# Fitting a two-helix minibinder to a Flavobacteriales OB-fold protein

A tyrosine on one of the target's helices stands out at this site, touched by both helices of the starting 66-residue minibinder. The target is an OB-fold protein from Flavobacteriales, possibly a single domain of it. All structures and binding effects here are computed, and none has been tested experimentally.

Target: MRAFRKELANGRKAVNKCDENGFMALKSEYMKHLKKVYPDSPYLIDIDFEITAPDLYQAYEANEVSADEQYKGKKIAVTGTIGNIGKDVLDNPYVSLEVGYLQSVNCYFSDENNKIISQLGKREKVTIIGKCKGFTLQNVVIQDCSVN

Starting binder: SKKEKKKIFDEAYEYLQRIEPALKSKRYVKKNGDLFTKKQAKELIKIYDKKVKKNLKLFFKELKKL

This is the structural model for those sequences.
């Protein structure tokens, strides 16, 4: 463990400079260590799925139990067309990727993203990366989102 | 124990995962510079960099438990 932390120390310097390439290197070293000591870790894959909003919604509509087994808790890149931009009851911003009438993939962001989200418009095609939380009130929920 | 180490790795990964969205949001601001004033871009980059540094500190603090 001490050798592992020392090996990560160079990556820490790069990430302290907020360098994305340095972060990806640190993440790679961390995952390499996980493969050795925790080989069944779910974190050995970065983005688990790339999928469209309609396809993701269809999977949940067809069988929520099987869709949760596949997607829930996973990091996904979801591509779709913006149907709505708003805030939830906790004042967190969200972007709804429209699938059909009253059917959407709702993507929730931290409020530090307000300026980015304020620049988006309805009917724009976007790719959003986040953690799938499952199906709630007839919508798929994705949390901890960023715009790609 | 092996179980305790796995929990430490799981928790450390959550902090690591918070860094990536902040860096991607920073990249978005930089790639889309025409959508932001210079002042807005500078302030946003500061916010994202702060989130990176905070979660990096928490990541290494968690790993120290190993």
């Amino acid at each position: 463990m001490r050798a592992f932390r020392k090996e990560l120390a160079n990556g820490r310097k790069a990430v302290n400079k907020c360098d994305e390439n340095g972060f990806m290197a640190l993440k790679s070293e961390y995952m390499k260590h996980l493969k050795k000591v925790y080989p069944d870790s779910p974190y050995l894959i970065d983005i688990d799925f790339e999928i469209t909003a309609p396809d993701l919604y269809q999977a949940y509509e067809a069988n929520e139990v099987s869709a949760d087994e596949q997607y829930k808790g996973k990091k996904i890149a979801v591509t779709g067309t913006i149907g709505n931009i708003g805030k939830d009851v906790l004042d967190n911003p969200y972007v709804s990727l429209e699938v059909g009438y009253l059917q959407s993939v709702n993507c929730y962001f931290s409020d530090e993203n307000n300026k980015i989200i304020s620049q988006l418009g309805k009917r724009e095609k976007v790719t959003i990366i986040g953690k799938c939380k499952g199906f709630t009130l007839q919508n798929v929920v994705i949390q901890d989102c960023s715009v790609n | 124990s092996k179980k305790e180490k796995k929990k430490i790795f799981d928790e450390a990964y959550e902090y690591l995962q918070r860094i990536e969205p902040a860096l991607k949001s920073k990249r978005y601001v930089k790639k889309n510079g025409d959508l932001f004033t210079k002042k807005q871009a500078k302030e946003l980059i500061k916010i994202y960099d702060k989130k990176v540094k905070k979660n990096l500190k928490l990541f290494f603090k968690e790993l120290k438990k190993l």

Each variant is built on and compared with the incumbent, the best design so far. Mutations are always in the binder, and target residues are marked as such.

## 1. K6E

Putting K6E into the binder raises its predicted affinity, and this variant becomes the incumbent. On helix 1, K6 lies against target Y38 and forms a salt bridge with target D40. Glutamate keeps only the Y38 contact, so the contacts do not explain the gain.

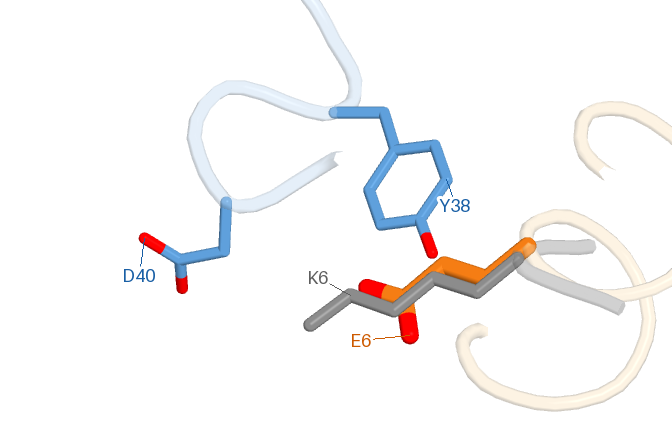
K6E beside target Y38 and D40, with the old side chain gray, the new one orange and target residues blue. The close-ups each come from a single predicted structure, whose polar contacts are dashed; some don't hold up in repeat predictions, and the text doesn't count them.

## 2. K3E and Y28W

With K3E and Y28W, the binder is expected to bind less readily. Position 3 has no lasting target contact either way. The larger W28 loses tyrosine's hold on target I116 and V147, and binder V29 and L35 also lose contacts, though neither mutation is isolated.

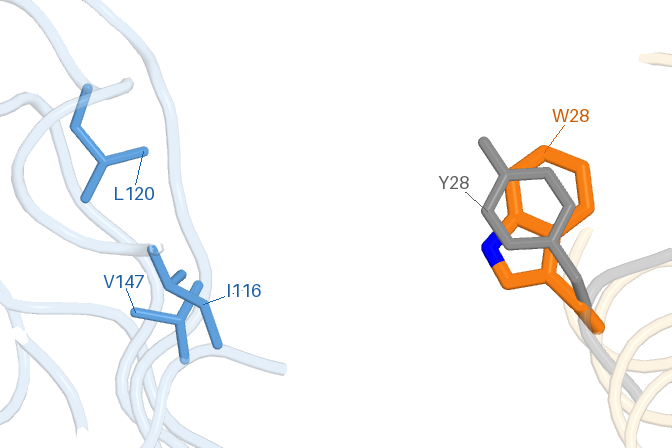
Y28W with target I116, L120 and V147.

## 3. E20D

E20D leaves predicted affinity severely compromised. Binder E20, on helix 1, rests against target F23 and forms salt bridges with target K27 and K75. The variant cannot be placed reliably. Aspartate keeps the charge but is one methylene shorter, suggesting that reach matters.

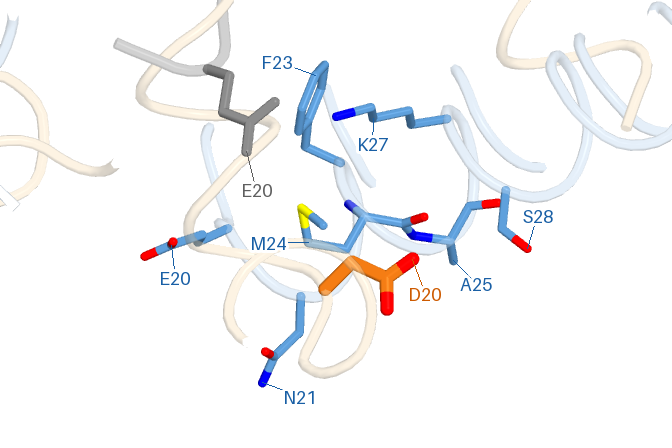
E20D laid onto the earlier pose, near target F23 and K27.

## 4. E6N and Y28F

The E6N and Y28F variant is predicted to be on par with the incumbent, which stays. N6 still touches target Y38, while F28 keeps target I116 and V147 and adds L120. Neither the negative charge nor the hydroxyl appears essential.

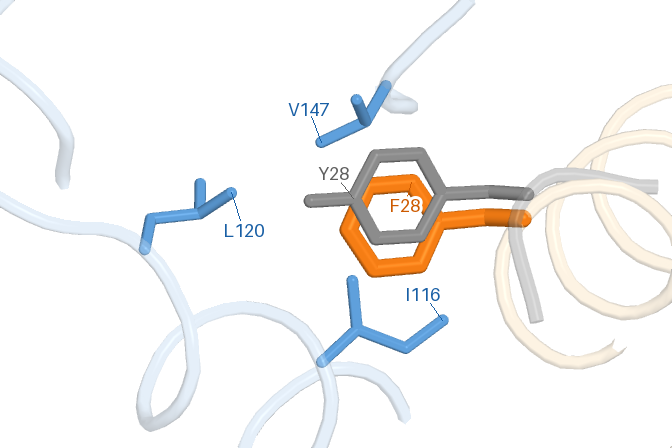
Y28F with target I116, L120 and V147.

## 5. Y13M

Modelled binding remains comparable after Y13M, and the mutation is not kept. Methionine covers the same target residues, Y30, M31 and Y43, but loses tyrosine's hydrogen bond to target D46. Binder Q17 gains contact with target Y43. Nonpolar coverage seems sufficient at position 13.

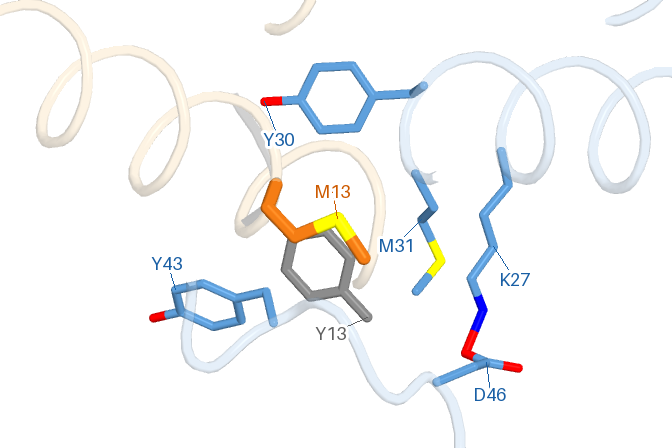
Y13M with target Y30, M31, Y43 and D46.

## 6. L35I

L35I greatly weakens predicted binding. L35 sits in the loop between the helices, touching target Q119, and the variant has no dependable placement. Isoleucine branches closer to the backbone and might distort the loop, since that modest contact hardly explains the loss.

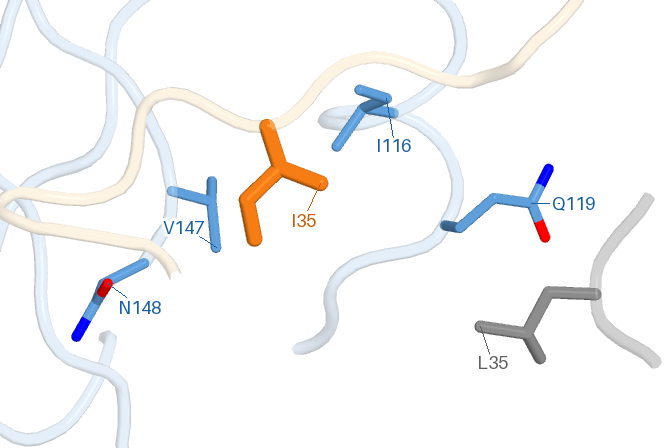
L35I laid onto the earlier pose, near target I116 and Q119.

## 7. D49V and F60V

When D49V and F60V go in, computed affinity falls steeply. On helix 2, D49 touches target C18, and F60 lies against target L8 and R12. No trustworthy complex emerges. Valine removes a charge at one position and a broad ring at the other, and either could be responsible.

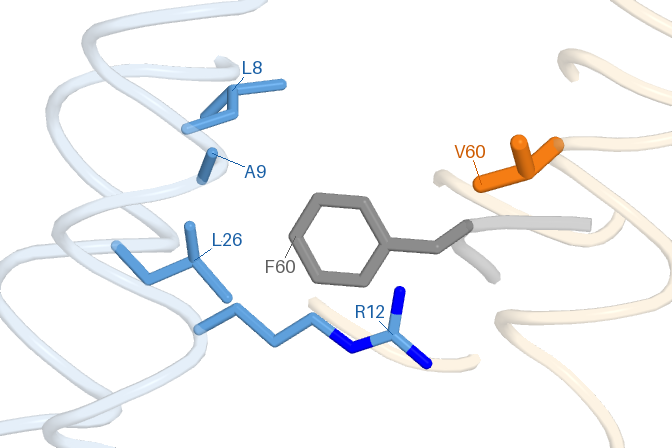
F60V laid onto the earlier pose, near target L8, A9, R12 and L26.

## 8. A12M

Carrying A12M, the binder is predicted to bind far less readily. A12, on helix 1, only grazes target Y30, and the variant finds no settled position. There is probably too little room for methionine beside that ring.

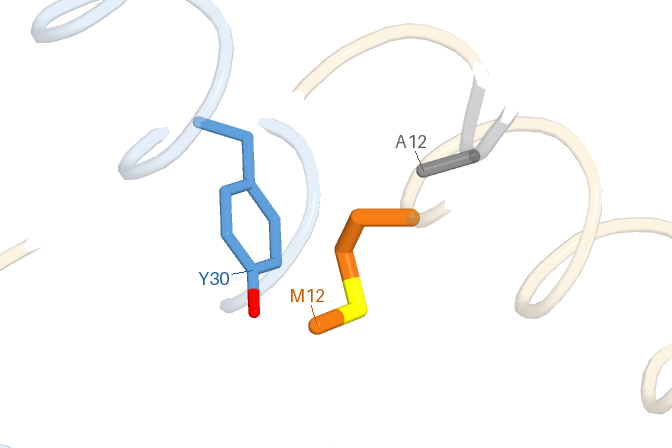
A12M beside target Y30.

## 9. F9R and D49N

Together, F9R and D49N give a much poorer predicted affinity. F9 nestles among target Y30, H33, L34, V37 and Y38, while D49 meets target C18. The variant's placement is uncertain. Arginine seems ill suited to that largely nonpolar patch, but the pair cannot be separated here.

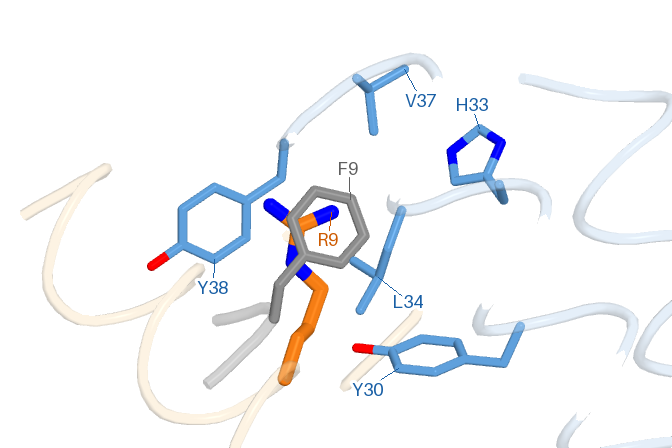
F9R laid onto the earlier pose, among target Y30, H33, L34, V37 and Y38.

## 10. S25F and K53I

The S25F and K53I variant is modelled as looser than the incumbent. Phenylalanine cannot make serine's hydrogen bond to target N113, and binder Y28 and V29 slip off target I116. I53 retains lysine's contact with target C18. The lost contacts cluster near position 25, though the cause remains unassigned.

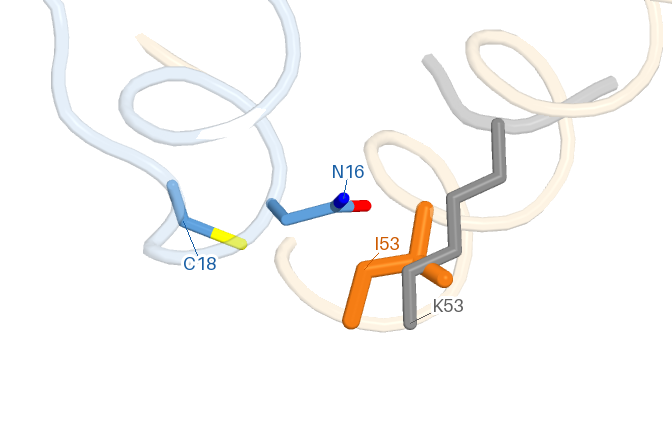
K53I beside target N16 and C18.

## 11. Y13M and L63I

Predicted binding improves after Y13M and L63I, making this the new incumbent. M13 again covers target Y30, M31 and Y43. Near the end of helix 2, I63 keeps leucine's contact with target Y30 and adds L8, while binder F60 gains target A9. Binder L35 and Y48 lose contacts. Since Y13M alone changed little, the gain probably comes from L63I or the combination.

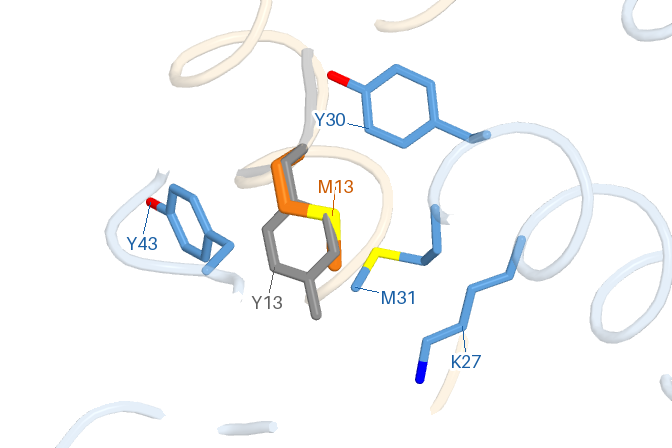
Y13M, with the old binder laid onto the new pose, near target Y30, M31 and Y43.

## 12. I47S

I47S sharply weakens modelled binding. I47, on helix 2, has no persistent target contact in the incumbent, yet the variant cannot be positioned with confidence. Contacts do not explain this; a small polar serine may destabilize the binder's own fold.

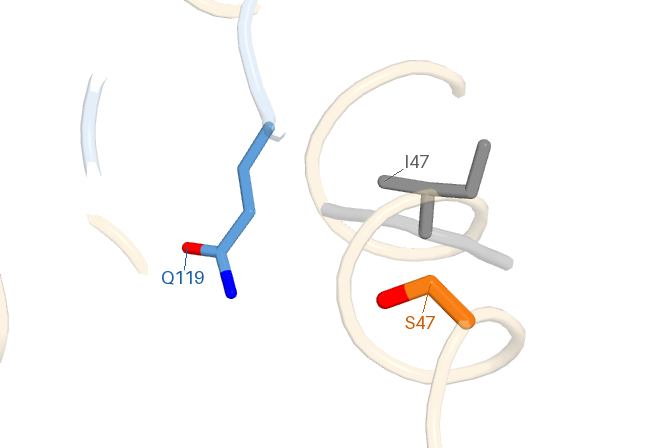
I47S laid onto the earlier pose, near target Q119.

## 13. A12G and Y28W

With A12G and Y28W, predicted affinity holds, and the incumbent stays. G12 only brushes target Y30, where alanine sat more snugly. W28 reaches target I116, L120 and V147, which Y28 no longer engages, while binder I63 loses target L8. Gains and losses may cancel, but tryptophan is evidently tolerable in this setting.

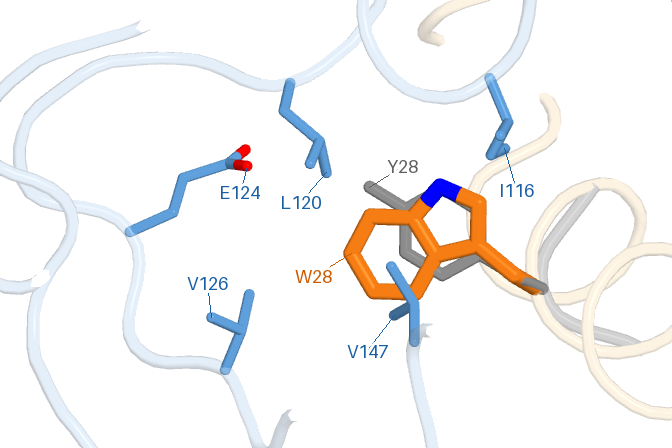
Y28W, with the old binder laid onto the new pose, near target I116, L120 and V147.

## 14. E14L and D49Y

Bearing E14L and D49Y, the binder is expected to bind much less readily. E14 lightly touches target Y43, and D49 adjoins target C18. The variant has no reliable placement. Both mutations exchange a carboxylate for a bulkier uncharged group, and their effects cannot be told apart.

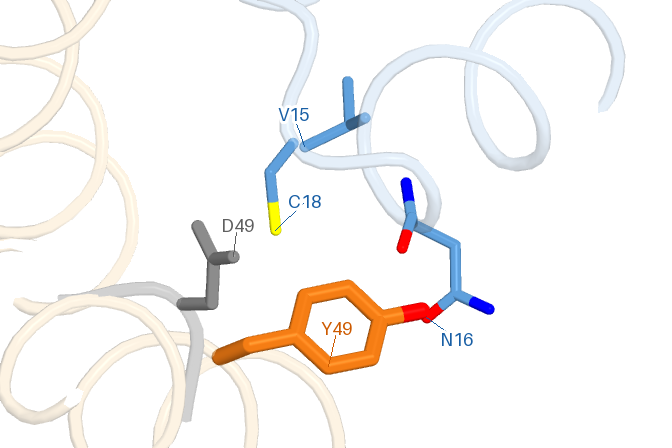
D49Y laid onto the earlier pose, near target V15, N16 and C18.

## 15. D49N

D49N alone badly compromises predicted affinity. Asparagine is nearly the size of the aspartate beside target C18, yet no convincing complex forms. This points to the carboxylate, although no target salt bridge accounts for it. Losing D49 could also explain variants 7, 9 and 14, leaving their other mutations unjudged.

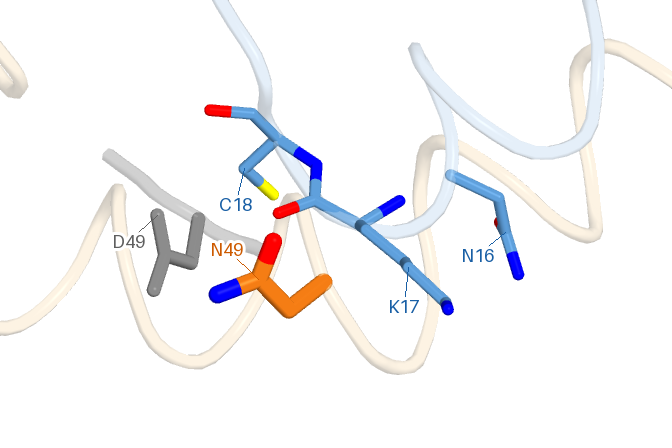
D49N laid onto the earlier pose, near target N16, K17 and C18.

## 16. L23K and L35Q

The L23K and L35Q variant is predicted to be far looser than the incumbent. L23, on helix 1, fits against target C18, E20 and F23, while L35 now has no regular target contact. The variant's position is unresolved. Lysine may be costly to bury there, or glutamine may upset the loop.

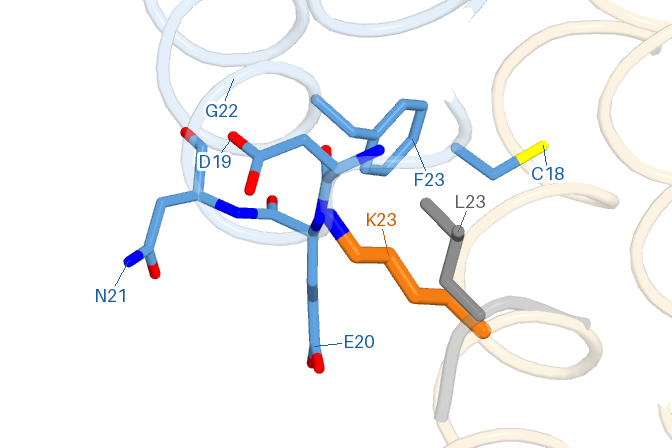
L23K laid onto the earlier pose, near target C18, E20 and F23.

## 17. L23H and V52A

Computed binding deteriorates greatly after L23H and V52A. L23 and V52 meet target C18 from different helices, and the variant again lacks a dependable placement. A polar ring and a smaller side chain could each spoil this nonpolar fit. Both variants at position 23 are consistent with a preference for leucine, but neither isolates it.

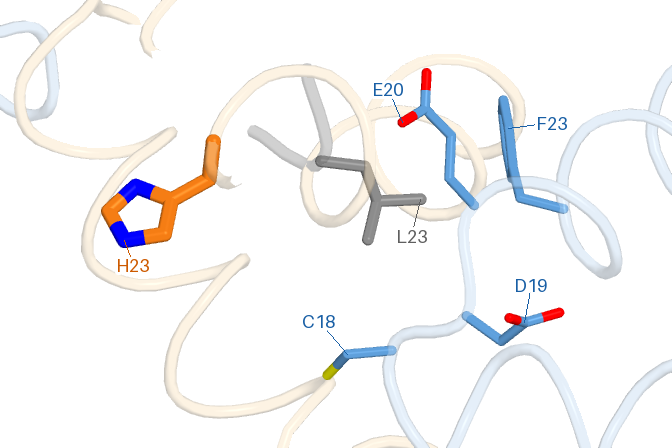
L23H laid onto the earlier pose, near target C18, E20 and F23.

## 18. F9Y and P21S

F9Y and P21S strengthen predicted binding, and the variant becomes the incumbent. Y9 preserves phenylalanine's ring contacts and backbone hydrogen bond to target Y30, and adds a hydrogen bond to target H33. Binder F59 gains target L26. Position 21 stays off the interface, but replacing proline may steady helix 1, so either mutation could contribute.

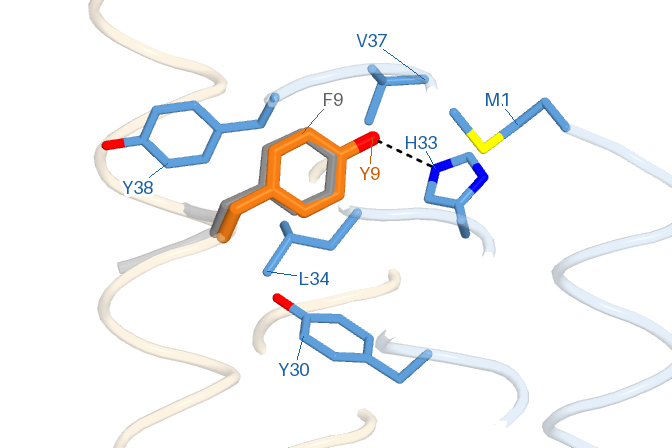
F9Y, with the old binder laid onto the new pose, among target Y30, H33, L34, V37 and Y38.

## 19. D10P and E14V

Adding D10P and E14V lowers predicted affinity, so the incumbent stays. D10 hydrogen-bonds to target Y38, and E14 to target Y43. Both bonds disappear: P10 touches only target Y43, V14 loses contact, and binder Q17 also leaves that ring. Proline may additionally strain helix 1.

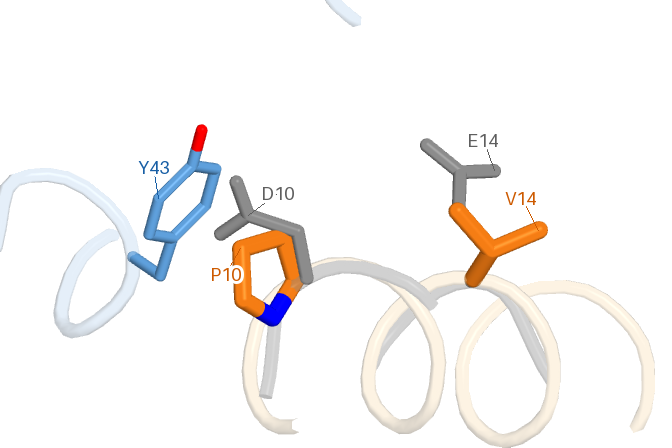
D10P and E14V, with the old binder laid onto the new pose, beside target Y43.

## What this target wants from a binder

The best design is variant 18, carrying K6E, F9Y, Y13M, P21S and L63I. Its predicted binding is far better than the start's, and its interface is modelled with confidence.

Final binder: SKKEKEKIYDEAMEYLQRIESALKSKRYVKKNGDLFTKKQAKELIKIYDKKVKKNLKLFFKEIKKL

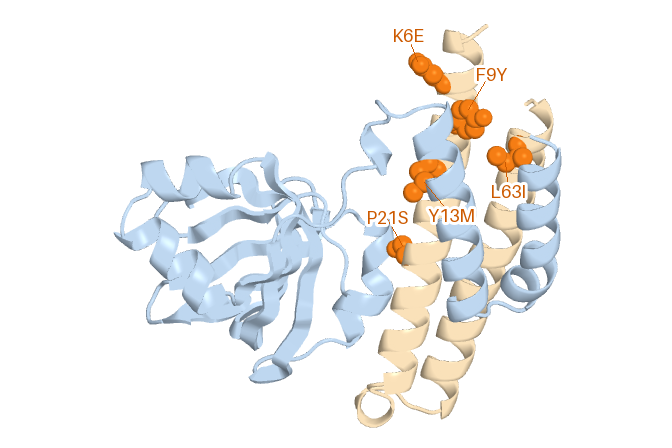
The final complex, with the target pale blue, the binder pale orange and side chains that differ from the start as orange spheres.

The predictions favor nonpolar coverage around target Y30: an aromatic ring at binder position 9, a small residue at 12, methionine or tyrosine at 13, and L16, F59 and I63. Binder F60 extends this surface to target L8 and R12, while L23 and V52 flank target C18. At the polar edges, they favor a glutamate at 20 long enough to reach target K27, aspartate at 49, and hydrogen-bonding side chains at 10 and 14 for target Y38 and Y43. Several of these preferences rest only on contacts or paired mutations.

The modelled results argue against enlarging A12, shortening binder E20 or neutralizing D49. Extra contacts at position 28 bring no evident gain, while L35I and I47S warn against assuming that a residue with little target contact is free to change.